Changing a minibinder against a DJ-1/PfpI domain-containing protein

The target, a DJ-1/PfpI domain-containing protein: MKAVILTYSGFQDHELVYPYYRLLGAGFSVDIVADKKDELGRIYGIFGLNMPCHIVLSDFVKDQAKFLSEYDLLVLPGGVKSLEKLRQNKDVLNFISQWNGLGKCISSTCHGAQLLISAKIVKGRRISGYYSLKDDIENAGAEYVNEPFVIDGNVITSPHYDHMGPWMEKTLEVHRMTSVMQSSEKPSM

The starting binder: QELSIFERYEKGMKEPFGFVPDEDDPEYAEIRAEFDRLEAEGADKEAMHKALRRLINYVLRKLNQ

Here is the predicted structure of the unmutated complex.
Amino acid sequence: MKAVILTYSGFQDHELVYPYYRLLGAGFSVDIVADKKDELGRIYGIFGLNMPCHIVLSDFVKDQAKFLSEYDLLVLPGGVKSLEKLRQNKDVLNFISQWNGLGKCISSTCHGAQLLISAKIVKGRRISGYYSLKDDIENAGAEYVNEPFVIDGNVITSPHYDHMGPWMEKTLEVHRMTSVMQSSEKPSM
Amino acid sequence: QELSIFERYEKGMKEPFGFVPDEDDPEYAEIRAEFDRLEAEGADKEAMHKALRRLINYVLRKLNQ
């Protein structure tokens, strides 16, 4: 079980810290992808919490095929300013679109929904995200839902870190389902 | 001899999750028919993904009852 977390400097501290350690506790290997890291390999949240940056974004975009094949969970934490920067990266948006096209699990919270909107994968879905994104989500052709977690196929969304417990427990359930579906998709040759 | 696309997904859900199909459920029958039609048409990945999304939502809803 391998998870990749896509974020940017100035991330929302709760929303990176919790999924990172919760997934490690569940037996995942977890790689954090972010725009940069300091000389100690760290990236900093908006409230100053340091987290490891395992892969810098410039290296991530050079080998997207590896991430599409070797990872089975994609996590998109929030952070208003960080996601405003990250959503402008066309290679990241293309990766999310291709990842979704494979039916692999995507878990997003808060402003992480901005990436889903920009990757054009929300039309016809039921989606949550930070409360201020209601109009953006609806104008993108999705139904906005304000509940602790919202599941629509391979995509699970949540509006706020107050719900991060239920959000992550249901992420693990959706991940198990999508992983079984991935194994069932391949015909005998 | 080879399982259909739907049959592969169904097999993958029964044993690992304890999902018990209700063959008399019209919603389940519609999902099966959609997969069978899409497979017969050679439908693209987007159409298959949408059908898979519907199946996942159905199964998760039944497992949480």

The binder's first and third helices meet a target helix carrying Met177, Val180 and Met181, along with a neighboring patch around Asp152 and Gly153. Throughout, residues numbered up to 65 are the binder's, and those from 100 upward are the target's. All structures and binding outcomes are computed, not measured. Each design is compared with the parent sequence, the best one so far.

Binder Leu52 rests against target Met181. True or false: changing leucine 52 to lysine loosens binding?

Prediction: False; it binds more tightly. Lys52 still touches Met181 and adds a salt bridge to Glu185, so its greasy stem and charged tip probably each find a partner. Elsewhere, Asn57 gains a hydrogen bond to Asp152 and Leu55 eases off Met181. The change is kept.

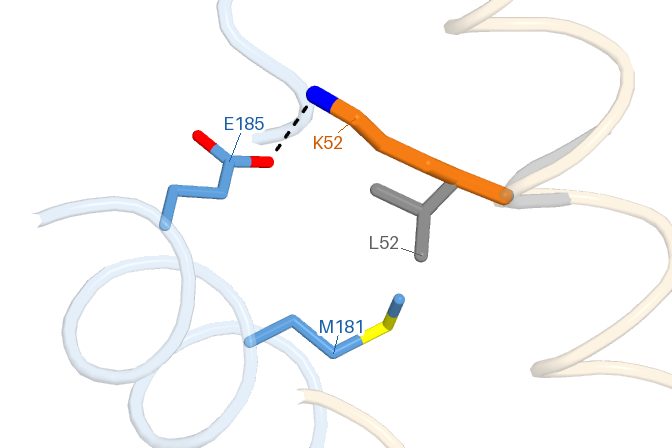
Leucine 52 to lysine beside Met181 and Glu185, with the old side chain gray, the new one orange and target residues blue. Throughout, dashed lines are the polar contacts of just the one model drawn; the description keeps to bonds found in a majority of the models.

Arg53 touches target Gly153 and the similarly charged Arg125. Is binding lower or higher after changing arginine 53 to glutamate?

Prediction: Much lower, and the binder cannot be placed reliably. Reversing the charge looks attractive beside Arg125, but nearby Asp152 may repel an acid.

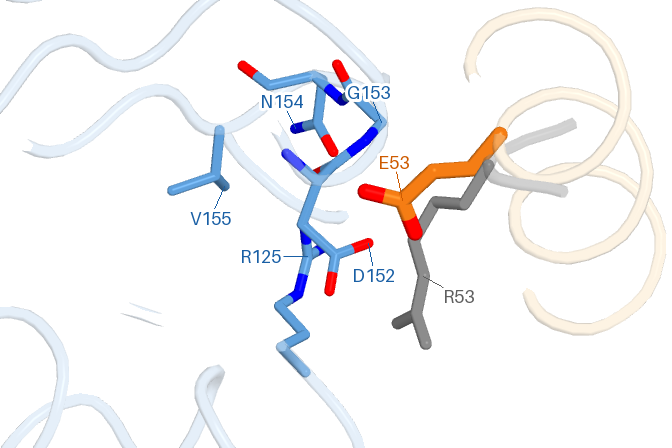
Arginine 53 to glutamate, overlaid on the parent pose near target Arg125, Asp152 and Gly153.

His49 touches target Asn100 and hydrogen-bonds to Arg125. Quick question: does histidine 49 to leucine improve binding?

Prediction: Yes, binding goes up. Leu49 settles against Gly101, where a nonpolar fit may be worth more than the lost hydrogen bond. The change carries forward.

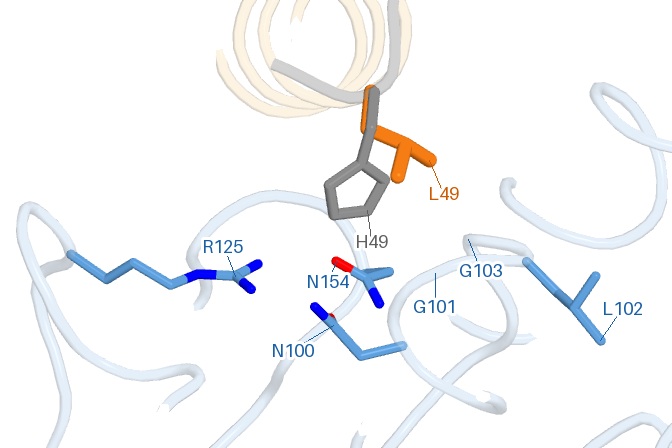
Histidine 49 to leucine near target Asn100, Gly101 and Arg125.

Tyr9 lies against target Met181, Ser184 and Glu185, hydrogen-bonding to the last, while Leu63 grazes Met177. True or false: tyrosine 9 to phenylalanine with leucine 63 to isoleucine weakens binding?

Prediction: False; it binds more tightly. Phe9 retains Met181 and Ser184, and Ile63 makes no lasting contact. The ring seems to matter more than its hydroxyl, though neither change is tested alone. Both are kept.

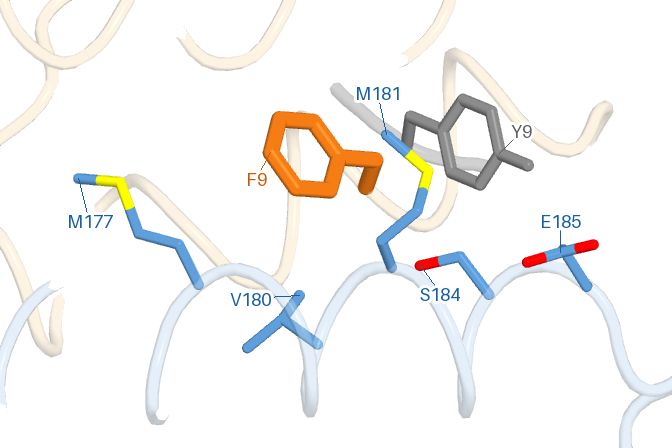
Tyrosine 9 to phenylalanine beside target Met181, Ser184 and Glu185.

Gly12 brushes target Val180, and Pro16 now has no consistent contact. Is binding lower or higher after glycine 12 to lysine and proline 16 to glutamate?

Prediction: Neither; essentially the same. Both new residues reach Val180 and Asn64 gains a hydrogen bond to Glu173, apparently for little net benefit. The parent sequence stays.

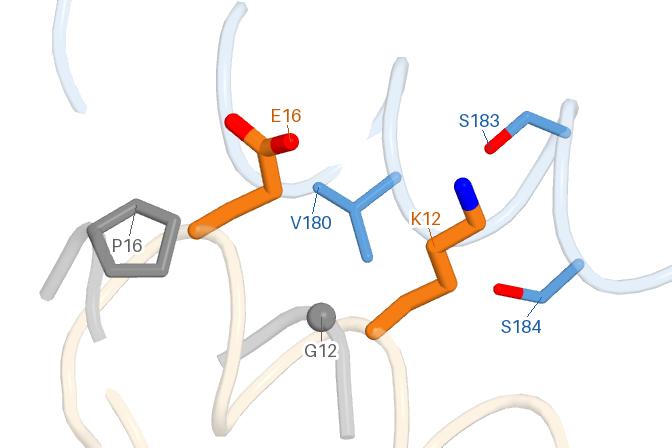
Glycine 12 to lysine and proline 16 to glutamate near target Val180, Ser183 and Ser184.

Ile56 nestles among target Gly153, Met177 and Met181. Does isoleucine 56 to lysine make the binder bind better?

Prediction: No, it binds far worse, with no dependable bound arrangement. The likely cost is burying a charge in the hydrophobic center of the interface.

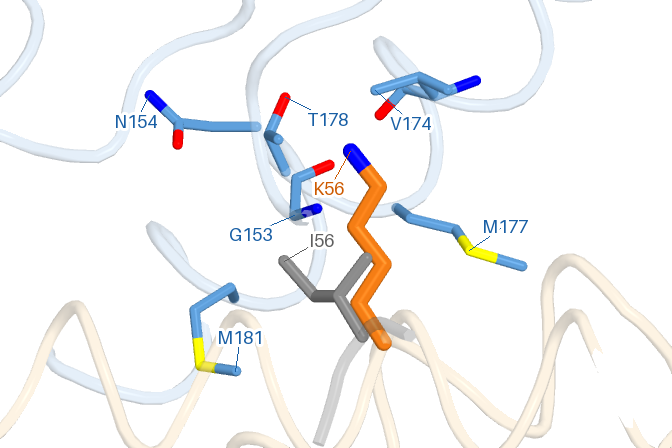
Isoleucine 56 to lysine, overlaid on the parent pose among target Gly153, Met177 and Met181.

Glu23, in a loop, and Phe35, in the second helix, have no regular contact with the target. True or false: glutamate 23 to aspartate with phenylalanine 35 to leucine loosens binding?

Prediction: True, it binds less tightly. Neither replacement engages the target, so the contacts do not explain the loss.

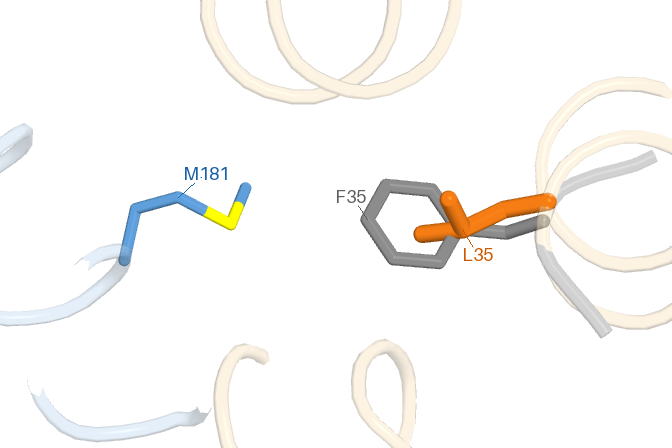
Phenylalanine 35 to leucine, shown with target Met181.

Ile5 has no steady partner, Phe9 touches target Met181 and Ser184, Leu55 grazes Met181, and Asn64 hydrogen-bonds to Lys170. Is binding lower or higher after isoleucine 5 to valine, phenylalanine 9 to glutamine, leucine 55 to glutamine and asparagine 64 to isoleucine?

Prediction: Much lower, and the binder's placement is uncertain. Two polar glutamines may spoil the hydrophobic cover around Met181, but the four effects cannot be separated.

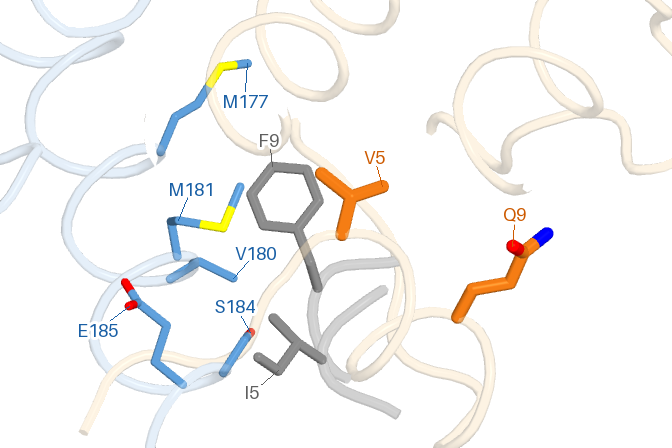
Phenylalanine 9 to glutamine and isoleucine 5 to valine, overlaid on the parent pose near target Met181 and Ser184.

Phe9 meets target Met181 and Ser184, and Leu49 meets Gly101. Quick question: do phenylalanine 9 to tyrosine and leucine 49 to arginine help?

Prediction: No, the design binds worse. Tyr9 recovers its hydrogen bond to Glu185, Arg49 still reaches Gly101, and Arg53 gains contact with Asp152. The loss despite these contacts suggests that one or both changed positions prefer a nonpolar side chain.

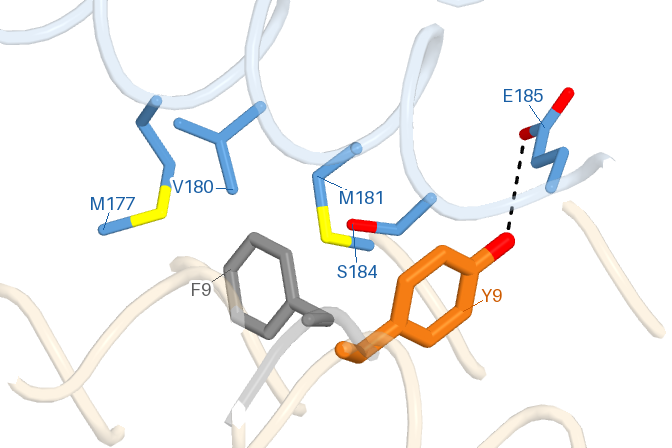
Phenylalanine 9 to tyrosine beside target Met181, Ser184 and Glu185.

Arg8 hydrogen-bonds to the backbone of target Ser184, Lys52 pairs with Glu185, and Val59 and Leu60 cover Met177, with Leu60 also touching Ile151 and Glu173. True or false: arginine 8 to glutamine, lysine 52 to leucine, valine 59 to glutamate and leucine 60 to phenylalanine together weaken binding?

Prediction: True, by a large margin, and no convincing complex forms. Losing the salt bridge and putting charge and bulk against Met177 are all plausible causes.

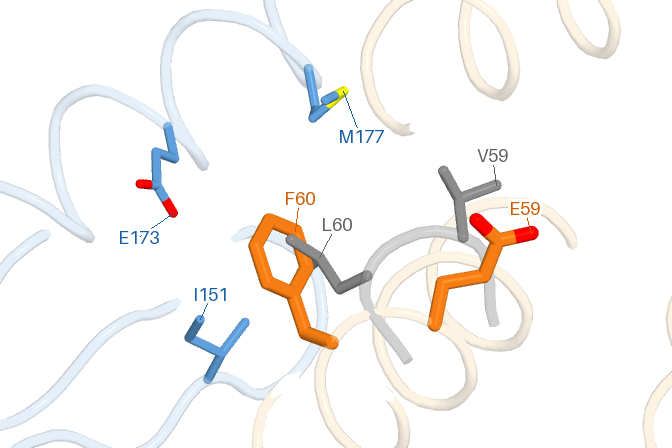
Leucine 60 to phenylalanine and valine 59 to glutamate near target Ile151, Glu173 and Met177.

Pro16 lacks a stable contact, while Arg53 sits against target Gly153 and the positive Arg125. Is binding lower or higher after proline 16 to glutamate and arginine 53 to asparagine?

Prediction: Higher. Glu16 touches Val180 and makes a salt bridge and a backbone hydrogen bond with Arg176. Asn53 keeps Gly153 and hydrogen-bonds to Asn154, and Arg8 reaches Pro187. Relief of the repulsion from Arg125 may contribute. Glu16 brings no gain in its earlier pairing, but lacks the salt bridge there, so the credit remains uncertain. Both changes are kept.

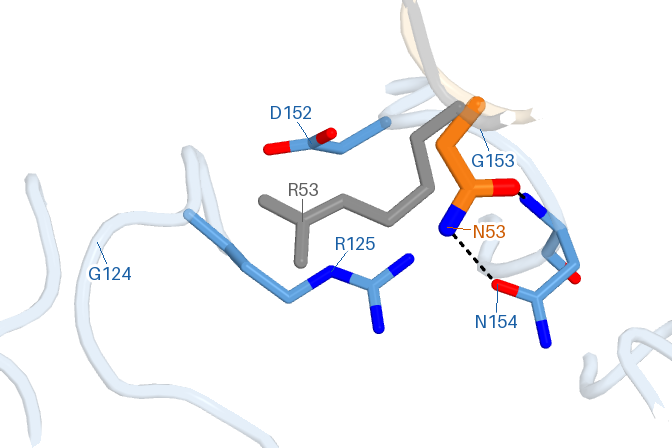
Arginine 53 to asparagine beside target Arg125, Gly153 and Asn154.

Arg8 hydrogen-bonds to the target backbone at Ser184 and Glu185 and touches Pro187, while Met48 skims Glu185. Do arginine 8 to glutamate and methionine 48 to asparagine improve binding?

Prediction: No, binding drops. Glu8 only brushes Ser184, and Asn48 has no lasting contact. Unlike arginine, a glutamate side chain cannot donate hydrogen bonds to backbone carbonyls, which may explain the decline.

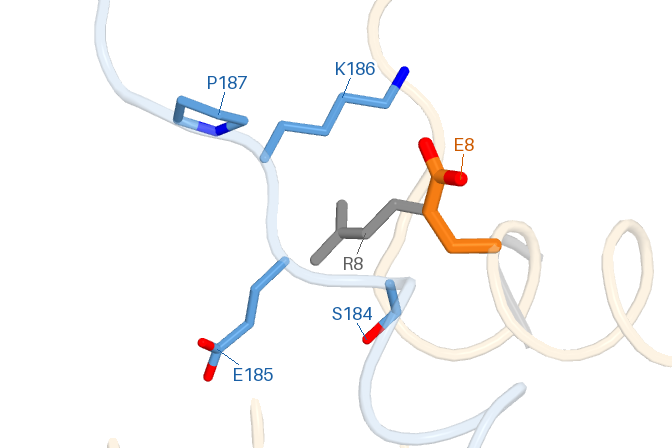
Arginine 8 to glutamate near target Ser184, Glu185 and Pro187.

Met13 covers target Met177, Val180 and Met181, Leu49 touches Gly101, and Lys50 and Ala51 have no regular partners. True or false: methionine 13 to phenylalanine, leucine 49 to histidine, lysine 50 to alanine and alanine 51 to proline loosen binding?

Prediction: True, it binds less tightly. Phe13 keeps the same neighbors and His49 hydrogen-bonds to Asn100, but Asn53 loses a bond to Asn154 and Leu55 leaves Met181. Proline may distort the third helix, and His49 undoes an earlier gain.

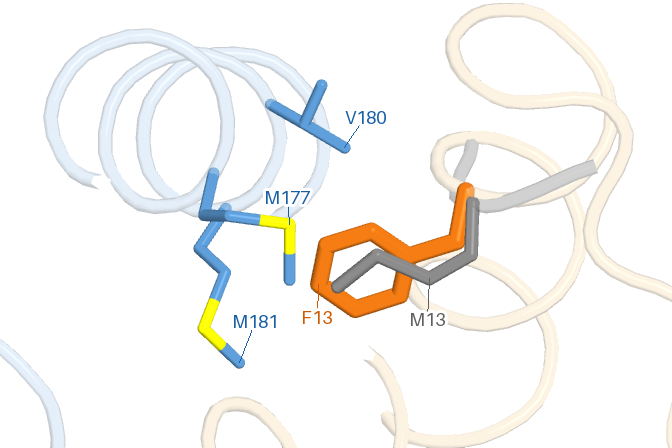
Methionine 13 to phenylalanine beside target Met177, Val180 and Met181.

Ile5 and the loop residue Val20 lack steady contacts, Gly12 grazes target Val180 and Ser184, and Met13 covers Met177, Val180 and Met181. Is binding lower or higher after isoleucine 5 to leucine, glycine 12 to lysine, methionine 13 to valine and valine 20 to threonine?

Prediction: Higher. Leu5 rests on Ser184 and Glu185, and Lys12 on Ser183 and Ser184. Val13 hardly reaches the target, Thr20 stays clear, and Arg8 loses its bond to Glu185. Phe9 trades Ser184 and Glu185 for Met177 and Val180, perhaps using room the methionine leaves. All four changes carry forward, with no single one shown to be responsible.

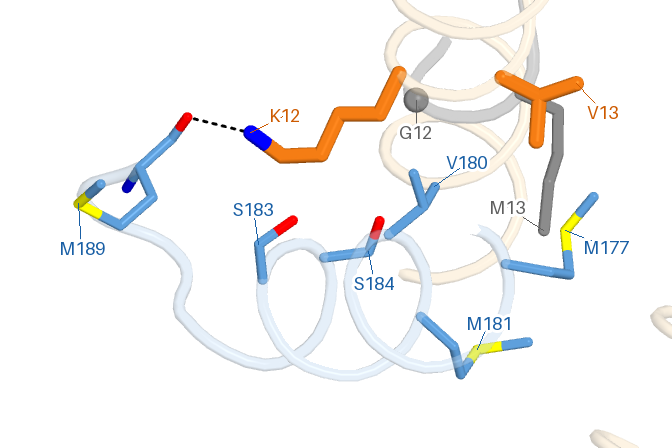
Glycine 12 to lysine and methionine 13 to valine near target Met177, Val180, Ser183 and Ser184.

Leu5 touches target Ser184 and Glu185, Val13 skims Met177 and Val180, Lys52 pairs with Glu185, and Asn53 bonds to Asn154. Do leucine 5 to arginine, valine 13 to alanine, lysine 52 to histidine and asparagine 53 to tryptophan help?

Prediction: No, the design binds far worse. Arg5 takes over the Glu185 salt bridge, His52 keeps only Met181, and Ala13 grazes Val180. Trp53 reaches Arg125 but lacks the bond to the Asn154 backbone, and Leu49 loses a contact with Asn100. The large ring may crowd this patch.

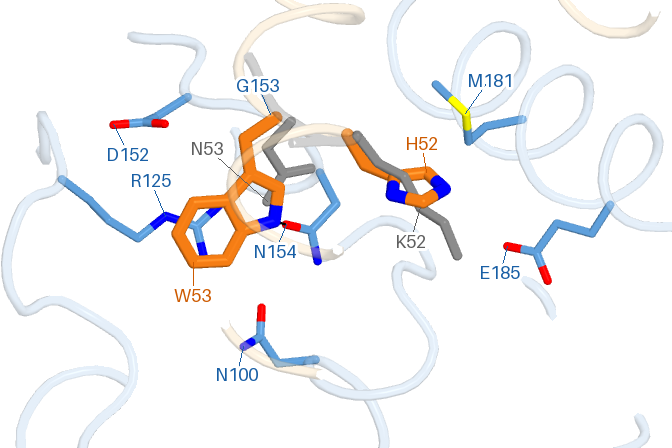
Asparagine 53 to tryptophan and lysine 52 to histidine near target Arg125, Asn154, Met181 and Glu185.

Arg8 bonds to target Ser184, Lys12 touches Ser183 and Ser184, Leu49 meets Asn100, and Asn53 bonds to Asn154. True or false: arginine 8 to tyrosine, lysine 12 to leucine, leucine 49 to threonine and asparagine 53 to histidine weaken binding?

Prediction: True, and greatly. Tyr8 lies on Lys186 and Pro187, Leu12 makes only glancing contact, and Thr49 and Leu5 disengage. His53 still bonds to Asn154, but the bonds to the Asn154 and Ser184 backbones are gone. Several losses probably add up.

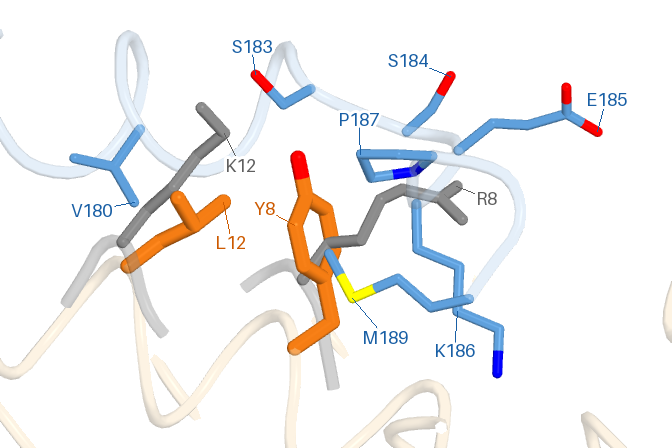
Arginine 8 to tyrosine and lysine 12 to leucine near target Ser183, Ser184, Lys186 and Pro187.

Arg8 holds the backbone of target Ser184, while Asn57 hydrogen-bonds to Asp152 and the Gly153 backbone. Is binding lower or higher after arginine 8 to lysine and asparagine 57 to aspartate?

Prediction: Much lower. Lys8 merely brushes Ser184 and Lys186. Asp57 keeps the Gly153 bond but sets a negative charge beside Asp152. Both changes look conservative, yet each removes a hydrogen bond, and repulsion likely adds to the cost.

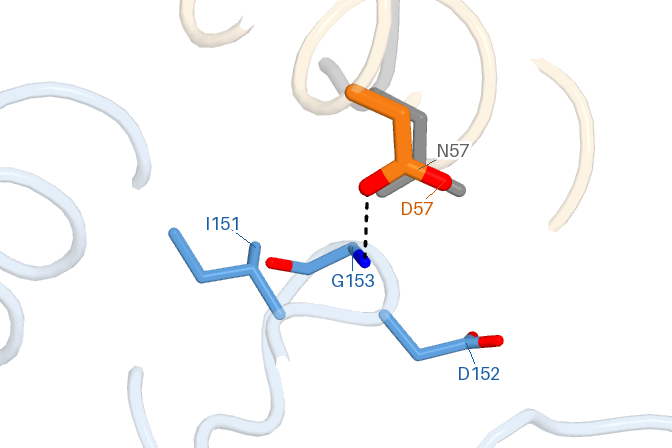
Asparagine 57 to aspartate beside target Ile151, Asp152 and Gly153.

Leu5 lies against target Ser184 and Glu185, and Asn64 hydrogen-bonds to Lys170 and Glu173. Quick question: do leucine 5 to methionine and asparagine 64 to aspartate improve binding?

Prediction: No, binding stays about the same. Met5 keeps the same partners, while Arg8 gains Lys186 and Leu55 gains Met181. Asp64 forms a salt bridge with Lys170, possibly offset by repulsion from Glu173. The parent sequence stays.

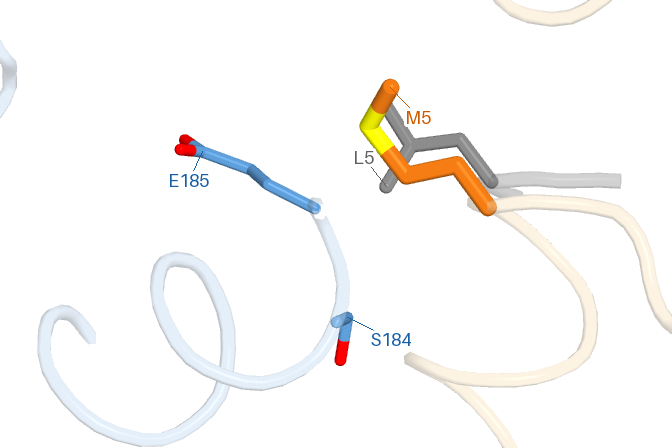
Leucine 5 to methionine beside target Ser184 and Glu185.

The best design carries the new residues Leu5, Phe9, Lys12, Val13, Glu16, Thr20, Leu49, Lys52, Asn53 and Ile63. It is predicted to bind far better than the start, through a confidently modeled interface.

Its sequence: QELSLFERFEKKVKEEFGFTPDEDDPEYAEIRAEFDRLEAEGADKEAMLKAKNRLINYVLRKINQ

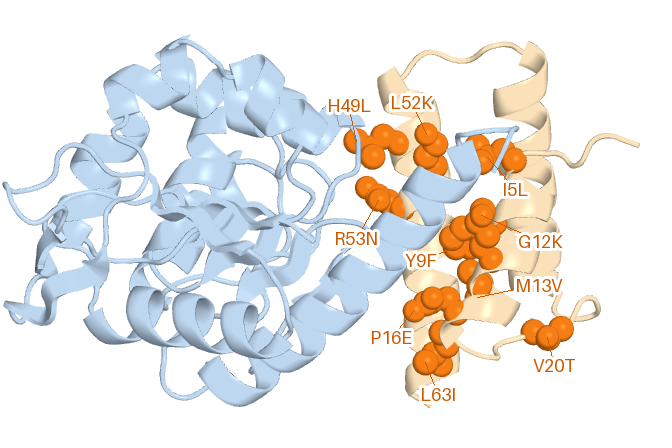
The final complex, with the target pale blue, the binder pale orange and side chains that differ from the start as orange spheres.

What does this target want from a binder? The predictions favor a hydrophobic center over target Met177, Val180 and Met181, supplied by Phe9, Phe17, Ile56, Val59 and Leu60, plus a leucine at 49 near Asn100. Around it they favor matched polar partners: Lys52 for Glu185, Glu16 for Arg176, Arg8 for the Ser184 backbone, and neutral amides at 53 and 57 for Asn154 and Asp152. They argue against lysine at 56 and glutamate at 53. Less certainly, because the changes come in groups, they also disfavor an acid at 57 or 59, rings at 53, polar residues at 9, replacing Arg8, and proline within the third helix.